# A nanobody against a Knr4/Smi1-like domain

The starting design is a 124-residue nanobody (VHH) that sets all three CDR loops against a Knr4/Smi1-like domain-containing protein from Bacillota, covering the end of its last helix and the neighbouring loops. Nothing here is measured: structures and outcomes alike are computed.

Target sequence: MELDELIAFIHEHSDDTDFTGGIPDADIEKIERELKVEFPQSYKWFLNNYGSGGLFGVDILGYGKSSIPSVVSNTERLRNLGLPPEYIVIENCEEFFYCIDAGTLLDGDCPIISWDRVAGFSGKRADNFYDFLSNRLSEAKENWDEDF

Starting binder sequence: EVQLVESGGRLVRTGGSLRLSCAASGFTSSYWIIGWFRQAPGKEREVVAAIKLNSGKTWHADFVKGRFTISRDNAKNTVYLQMNSLKPEDTAVYYCAAVRASKRPTDPEAYNYWGQGTQVTVSS

The two are predicted to dock like this:
Amino acid sequence: MELDELIAFIHEHSDDTDFTGGIPDADIEKIERELKVEFPQSYKWFLNNYGSGGLFGVDILGYGKSSIPSVVSNTERLRNLGLPPEYIVIENCEEFFYCIDAGTLLDGDCPIISWDRVAGFSGKRADNFYDFLSNRLSEAKENWDEDF
Amino acid sequence: EVQLVESGGRLVRTGGSLRLSCAASGFTSSYWIIGWFRQAPGKEREVVAAIKLNSGKTWHADFVKGRFTISRDNAKNTVYLQMNSLKPEDTAVYYCAAVRASKRPTDPEAYNYWGQGTQVTVSS
Repeated sequence: MELDELIAFIHEHSDDTDFTGGIPDADIEKIERELKVEFPQSYKWFLNNYGSGGLFGVDILGYGKSSIPSVVSNTERLRNLGLPPEYIVIENCEEFFYCIDAGTLLDGDCPIISWDRVAGFSGKRADNFYDFLSNRLSEAKENWDEDF
Repeated sequence: EVQLVESGGRLVRTGGSLRLSCAASGFTSSYWIIGWFRQAPGKEREVVAAIKLNSGKTWHADFVKGRFTISRDNAKNTVYLQMNSLKPEDTAVYYCAAVRASKRPTDPEAYNYWGQGTQVTVSS
């Protein structure tokens, strides 16, 4: 989906409980300092507009007006379990995690990768967070609609 | 913190009716499934019915078709299982459970949160 289409899609399918609410750049800079990473523009856009949360069972870690900084706590926890310091944990899928690889620049943004405690890196999921979120939500919607 | 508490289980006669309640709280999004499961002695836990919290769309196992109905009170955080035309083979501990959207909403192993269970006994 294009960015405008993604915004409209989220608006169509969300209610007040699905996202914690966007945060200002100053709060983003605070959590970047805590994690010692620079967030890509695509993920800053998400934090600015939504904070944390998702649709169709997708739950994006972040920091919002009505939440603790779950991206910080989850990233720090997994660093203690072997996560590379340049990875930012953005979704807990139970048996594996989606992460931003903040150590790799790709057209001015960062790719999204899969990581788990046993195998480590297990593949690239998307070229940036915009593409990740668009694809992730589309796939999850299809599954949600087809469950029953 | 998601919390689930069942109530309403008791002894009933064959052909009787019973409504189970599941008090559910702590959801951080609208994309959750609540399921009713049951486990008879010596049997594996099995799905009875499920409901999507955001839409109210429901699913029922074939063996309870037309007899049991899952529902939700939108004003309360409560999910119900209305059980009619009860049979001795419906005797079991009934559990409510919750999972964030899953590919396997009929599989008990997919569910992350469980209540304590409530006993339903159907006498002949």

Residues are numbered sequentially along each chain, not by an antibody scheme. The target's Trp144 and Phe148 lie at the centre of the site. The binder's Ile33 and Lys52 rest against both, while its Asn54 and Ala101 meet Trp144, and its Ala50, Lys57, Trp59 and Pro105 gather around Phe148. Binder Ser30 and Tyr31 extend the interface to target Asp18 and nearby residues, and binder Arg100 forms a salt bridge with target Asp59.

## Trial 1: Tyr31Asn

When Tyr31Asn is introduced, the predicted complex is weaker than that of the starting design. In CDR1, Tyr31 hydrogen-bonds to the backbone of target His13 and lies against Asp18, Leu55, Phe56 and Trp144. The asparagine variant cannot be placed reliably, probably because a short amide cannot cover this largely hydrophobic patch. The starting design remains the incumbent, the best so far.

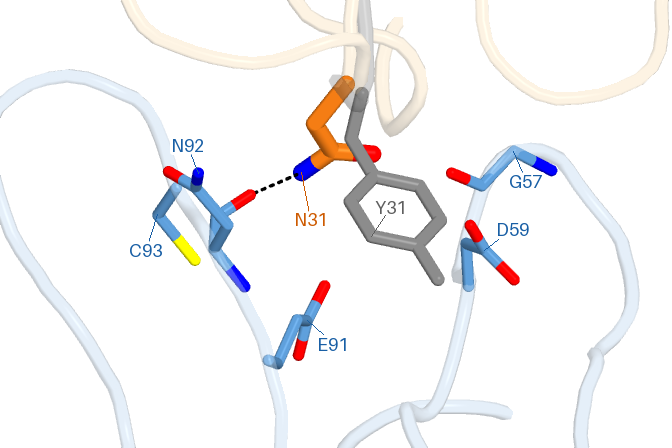
Tyr31Asn, with the old binder overlaid on the new pose, shows the old side chain in gray, the new in orange and target Gly57, Asp59, Glu91, Asn92 and Cys93 in blue. Here and below, any dashes link polar atoms that lie close in one sampled model; some don't hold up in repeat predictions, and the text doesn't count them.

## Trial 2: Tyr31Glu

The binder bearing Tyr31Glu is predicted to stick to the target less well than the incumbent. The tyrosine's contacts again give way to an uncertain pose. Glutamate lacks the ring and would bring negative charge near target Asp18, either of which could be costly. Tyr31 stays.

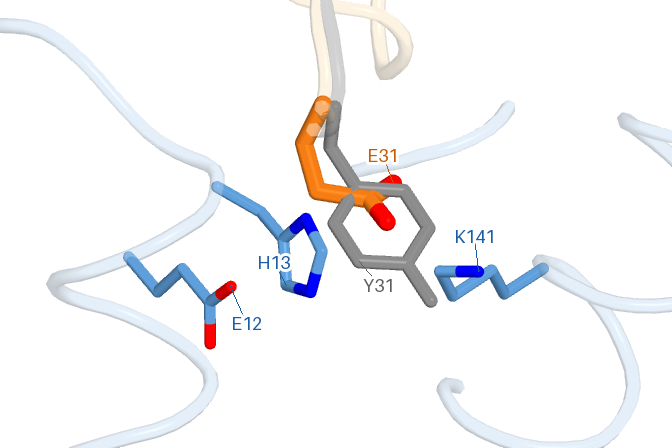
Tyr31Glu near target Glu12, His13 and Lys141, with the old binder overlaid on the new pose.

## Trial 3: Ala101Ser

For this binder, Ala101Ser hinders predicted binding. Ala101 in CDR3 leans on target Trp144, whereas the serine variant finds no dependable seat. There may be too little room for an added hydroxyl beside the indole. The swap is dropped.

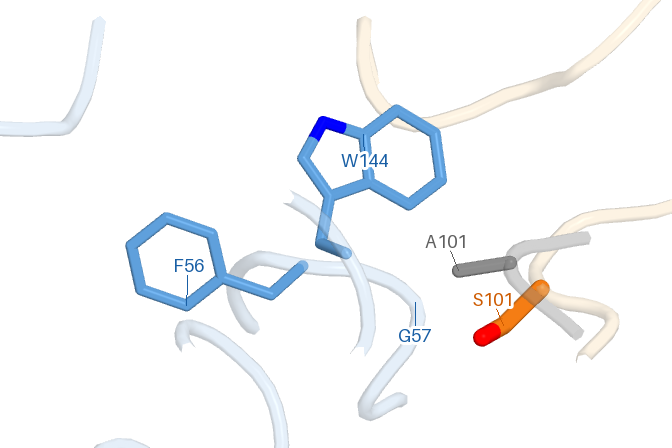
Ala101Ser beside target Phe56, Gly57 and Trp144.

## Trial 4: Arg104Gly

With Arg104Gly introduced, the modelled complex is tighter. Neither residue at this CDR3 position keeps a steady contact with the target, so contacts do not explain the gain. Glycine might let the loop bend more favourably. This variant becomes the incumbent.

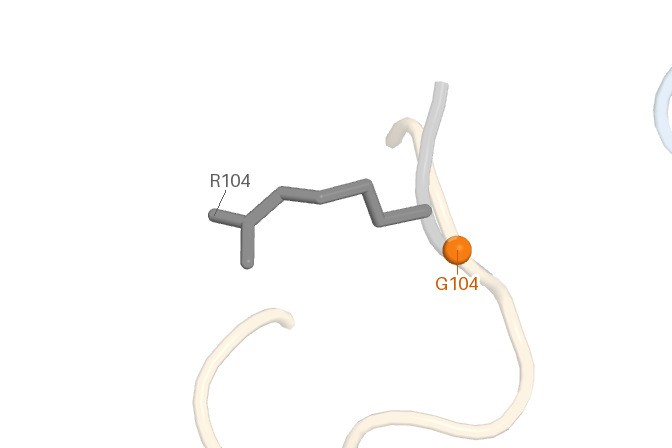
Arg104Gly, with no target residue close enough to draw.

## Trial 5: Ile33Val

The binder bearing Ile33Val is expected to stick about as well as the incumbent. Ile33 in CDR1 spans target Trp144 and Phe148. The shorter valine reaches only Trp144, and binder Ala101 loses its own contact with that tryptophan. A smaller branched hydrophobe seems adequate but offers no advantage, so Ile33 stays.

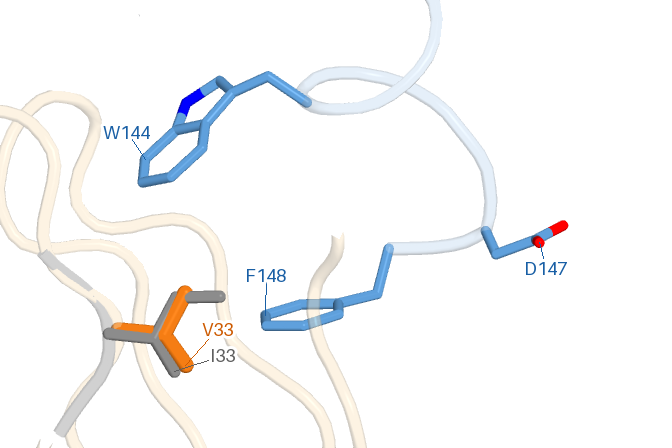
Ile33Val with target Trp144, Asp147 and Phe148.

## Trial 6: Lys52Arg

For this binder, Lys52Arg severely hinders computed binding. Lys52 in CDR2 lies along target Trp144 and Phe148 and hydrogen-bonds to the backbone of each. With arginine, no trustworthy pose emerges. Positive charge alone appears insufficient, perhaps because the broad guanidinium group cannot fit where the compact amine does. Lys52 is retained.

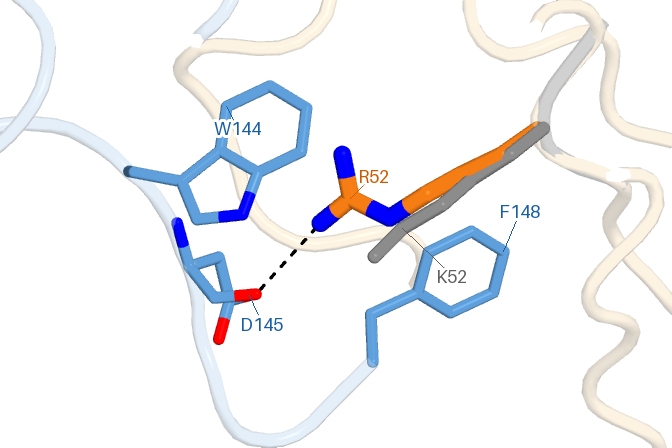
Lys52Arg near target Trp144, Asp145 and Phe148, with the old binder overlaid on the new pose.

## Trial 7: Ala50Tyr

When Ala50Tyr is introduced, the predicted complex is far weaker. The methyl group of Ala50 in CDR2 meets target Phe148, but the tyrosine variant has no well-defined placement. Its ring probably takes up space that Phe148 needs. The incumbent stands.

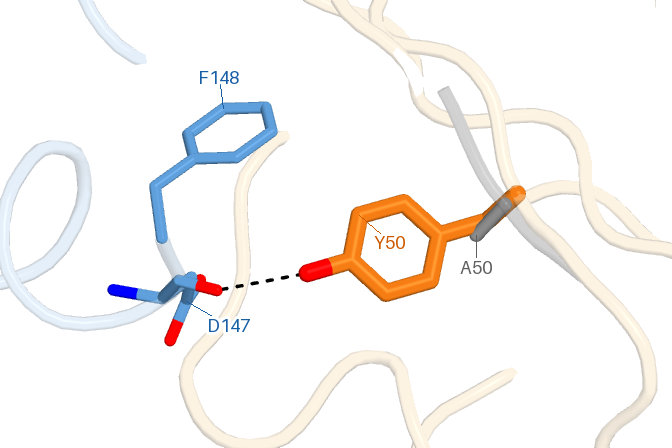
Ala50Tyr beside target Asp147 and Phe148.

## Trial 8: Arg100Glu

The binder bearing Arg100Glu is predicted to stick far worse than the incumbent. Arg100 in CDR3 rests against target Asp59 in a salt bridge, and with glutamate the binding mode becomes uncertain. Reversing the charge most likely turns attraction into repulsion. Arg100 stays.

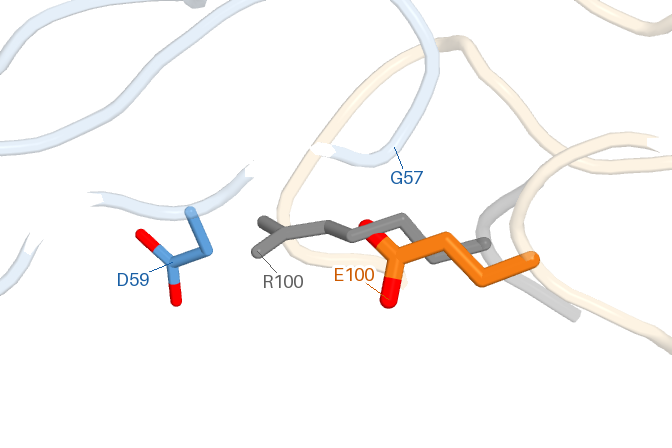
Arg100Glu with target Gly57 and Asp59.

## Trial 9: Lys52Trp

For this binder, Lys52Trp greatly hinders modelled binding. The lysine's hold on target Trp144 and Phe148 gives way to no reliable arrangement. Aromatic neighbours might seem to invite an indole, but it is probably too bulky and rigid to reproduce the backbone hydrogen bonds. The swap is set aside.

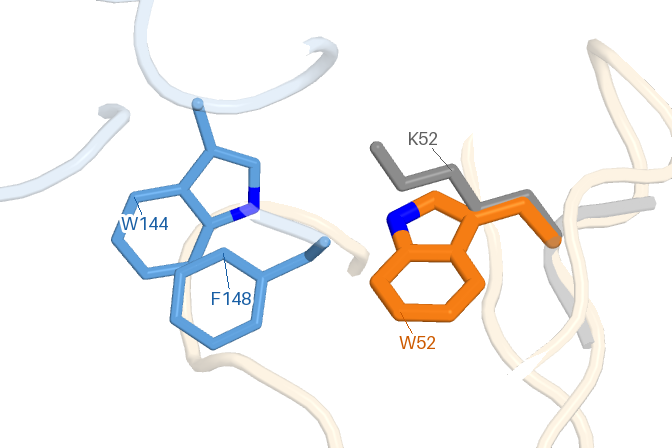
Lys52Trp near target Trp144 and Phe148, with the old binder overlaid on the new pose.

## Trial 10: Pro105His

When Pro105His is introduced, the computed complex is tighter. In the incumbent, Pro105 of CDR3 touches only target Phe148. Histidine keeps that contact, lies against target Asp147 and hydrogen-bonds to it through both backbone and side chain, although binder Ala101 slips off Trp144. The fuller engagement of Asp147 plausibly outweighs that loss. Pro105His is carried forward with Arg104Gly.

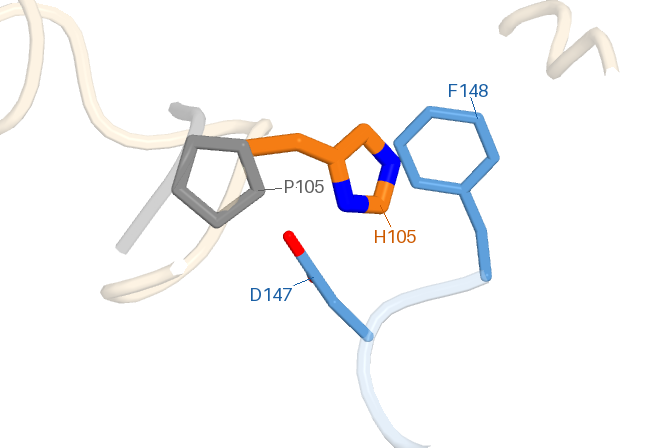
Pro105His beside target Asp147 and Phe148.

## Trial 11: His105Phe

The binder bearing His105Phe is predicted to hold the target about as well as the incumbent. Phenylalanine still covers target Asp147 and Phe148 but gives up the hydrogen bonds to Asp147. Meanwhile, binder Ser102 gains hydrogen bonds to the backbone of target Asn143 and Trp144. These may compensate, or ring packing may supply much of the value of position 105. His105 stays.

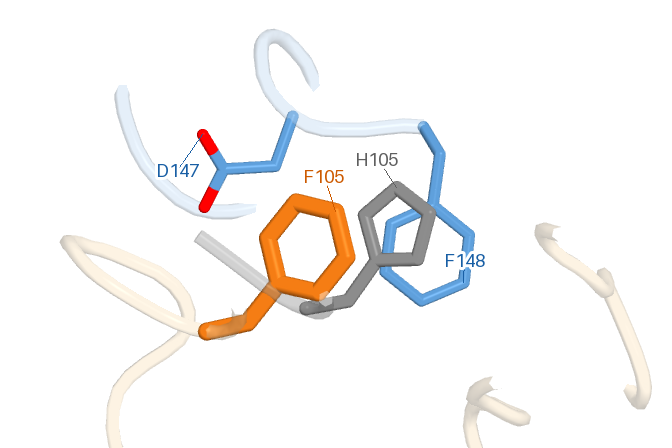
His105Phe with target Asp147 and Phe148.

## Trial 12: Leu53Trp

For this binder, Leu53Trp is predicted to be roughly binding-neutral. Neither side chain at this CDR2 position engages the target consistently, which probably explains why the bulk is tolerated. Binder Asn54 loses its contact with target Trp144 at no evident cost. The incumbent is unchanged.

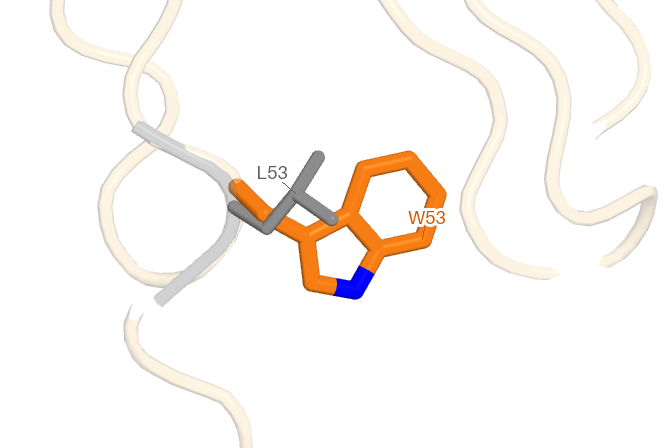
Leu53Trp, with no target residue near enough to show.

## Trial 13: Ala101Gly

Once Ala101Gly is introduced, the modelled complex is far tighter. In the incumbent, Ala101 only grazes target Gly57. Glycine brushes Phe56, Gly57 and Trp144, and further along CDR3, binder Asn112 gains a hydrogen bond to target Glu94.

Such light contacts hardly explain so large a gain alone. Together with the setback from serine, they suggest a cramped spot where removing the side chain lets the loop settle. Ala101Gly joins Arg104Gly/Pro105His in the incumbent.

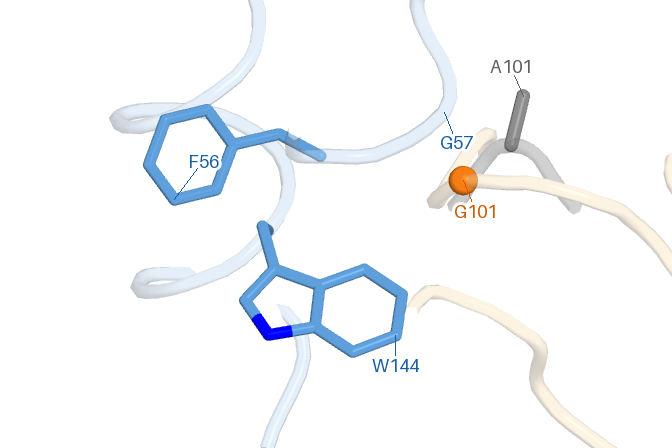
Ala101Gly beside target Phe56, Gly57 and Trp144.

## Trial 14: Lys52Ser

The binder bearing Lys52Ser is expected to stick far worse than the incumbent. Lysine bridges target Trp144 and Phe148, whereas the serine variant cannot be positioned with confidence. Serine can donate a hydrogen bond but is presumably too short to reach their backbone, so excess bulk is unlikely to be the only hazard here. Lys52 stays.

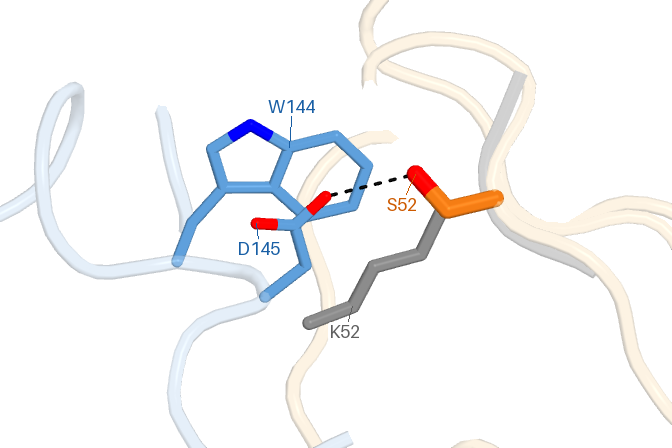
Lys52Ser near target Trp144 and Asp145, with the old binder overlaid on the new pose.

## Trial 15: Ser102Tyr

For this binder, Ser102Tyr hinders predicted binding. Ser102 in CDR3 sits against target Trp144 and Asp147 and hydrogen-bonds to the latter. Tyrosine abandons Asp147 and spreads over Asn143, Trp144, Glu146 and Phe148.

The change also reaches CDR2. Binder Lys52 gains a hydrogen bond to the backbone of target Glu146, but Lys52 and Lys57 lose theirs to the Phe148 backbone, and binder Ala50 loses touch with that residue. The ring seems to gain surface at the expense of the grip on Phe148. It is not kept.

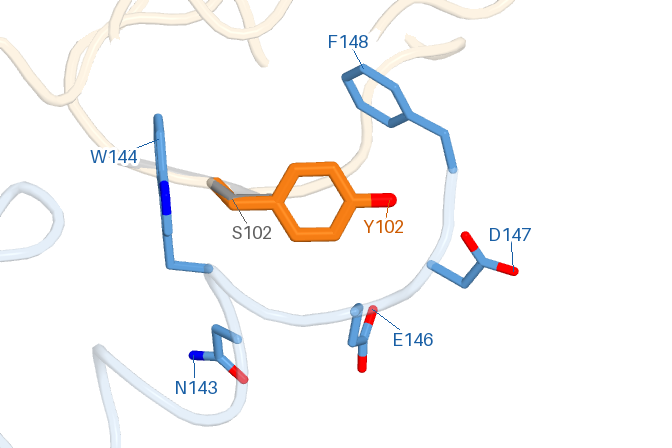
Ser102Tyr with target Asn143, Trp144, Glu146, Asp147 and Phe148.

## Trial 16: Lys52Phe

When Lys52Phe is introduced, the computed complex is much weaker. No convincing pose replaces the lysine's contacts with target Trp144 and Phe148, and a phenyl ring has no donor for their backbone. The swaps at this position together suggest a need for length, slenderness and a compact charged tip. The incumbent stands.

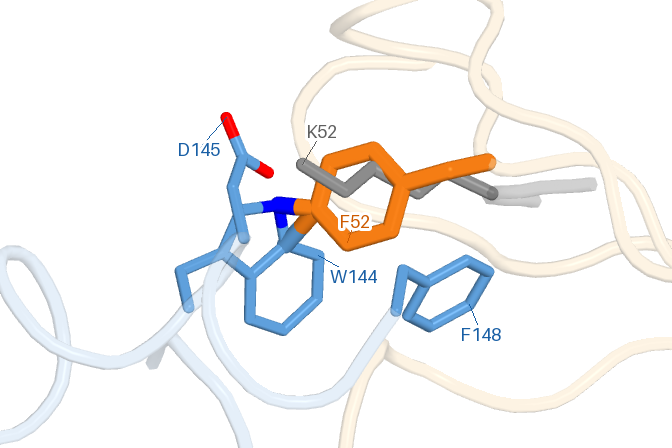
Lys52Phe beside target Trp144, Asp145 and Phe148.

## Trial 17: His105Tyr

The binder bearing His105Tyr is predicted to stick less well than the incumbent. Tyrosine still lies against target Asp147 and Phe148, but histidine's hydrogen bonding is replaced by a bond to the Asp147 backbone. Binder Ser102 gains bonds to the backbone of target Asn143 and Trp144, while binder Arg100 loses its bond to the backbone of target Val58.

Since phenylalanine is tolerated, the extra hydroxyl may displace CDR3, although that comparison predates Ala101Gly. His105 is retained.

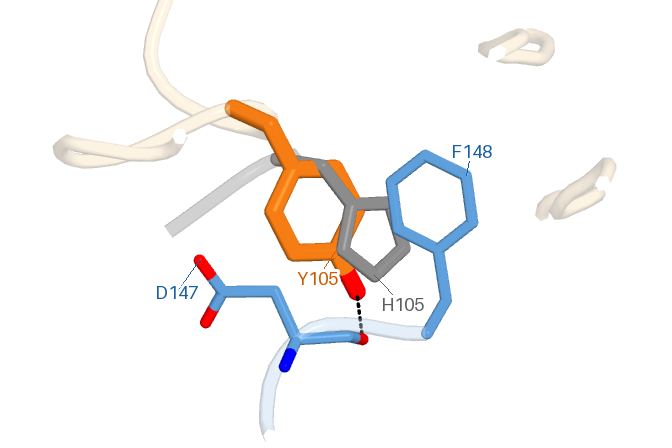
His105Tyr with target Asp147 and Phe148.

## The final design

The best design in the series carries Ala101Gly/Arg104Gly/Pro105His, all in CDR3. It is predicted to bind far better than the starting design, and its interface is modelled with confidence.

Final binder sequence: EVQLVESGGRLVRTGGSLRLSCAASGFTSSYWIIGWFRQAPGKEREVVAAIKLNSGKTWHADFVKGRFTISRDNAKNTVYLQMNSLKPEDTAVYYCAAVRGSKGHTDPEAYNYWGQGTQVTVSS

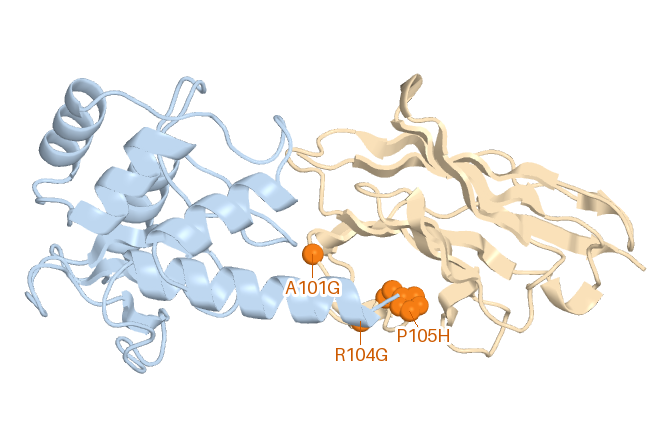
The whole final complex, with the target pale blue, the binder pale orange and the side chains that differ from the start as orange spheres.

## What this target wants from a binder

The predictions favour a binder that encloses target Trp144 and Phe148 and offers polar partners to the surrounding acidic residues. Lysine at binder position 52 lies along both aromatic residues and bonds to their backbone. Tyrosine at 31 covers the patch formed by target Leu55, Phe56 and Trp144, and arginine at 100 pairs with target Asp59. In the final model, binder Ser29 and Ser30 also bond to target Asp18, Asn112 bonds to Glu94, and Lys57 and Trp59 flank Phe148, though no swap tests these roles.

Around these anchors, the predictions favour small binder residues: alanine at 50, glycine at 101 and 104, and serine at 102. Position 105 suits histidine against target Asp147 and Phe148, with phenylalanine comparable where tried. Position 33 accepts isoleucine or valine, and 53 accepts leucine or tryptophan.

The changes to avoid, on these predictions, are replacing Lys52 even with arginine, reversing the charge at 100, trading the ring at 31 for a smaller polar group, enlarging 101, and placing tyrosine at 50, 102 or 105.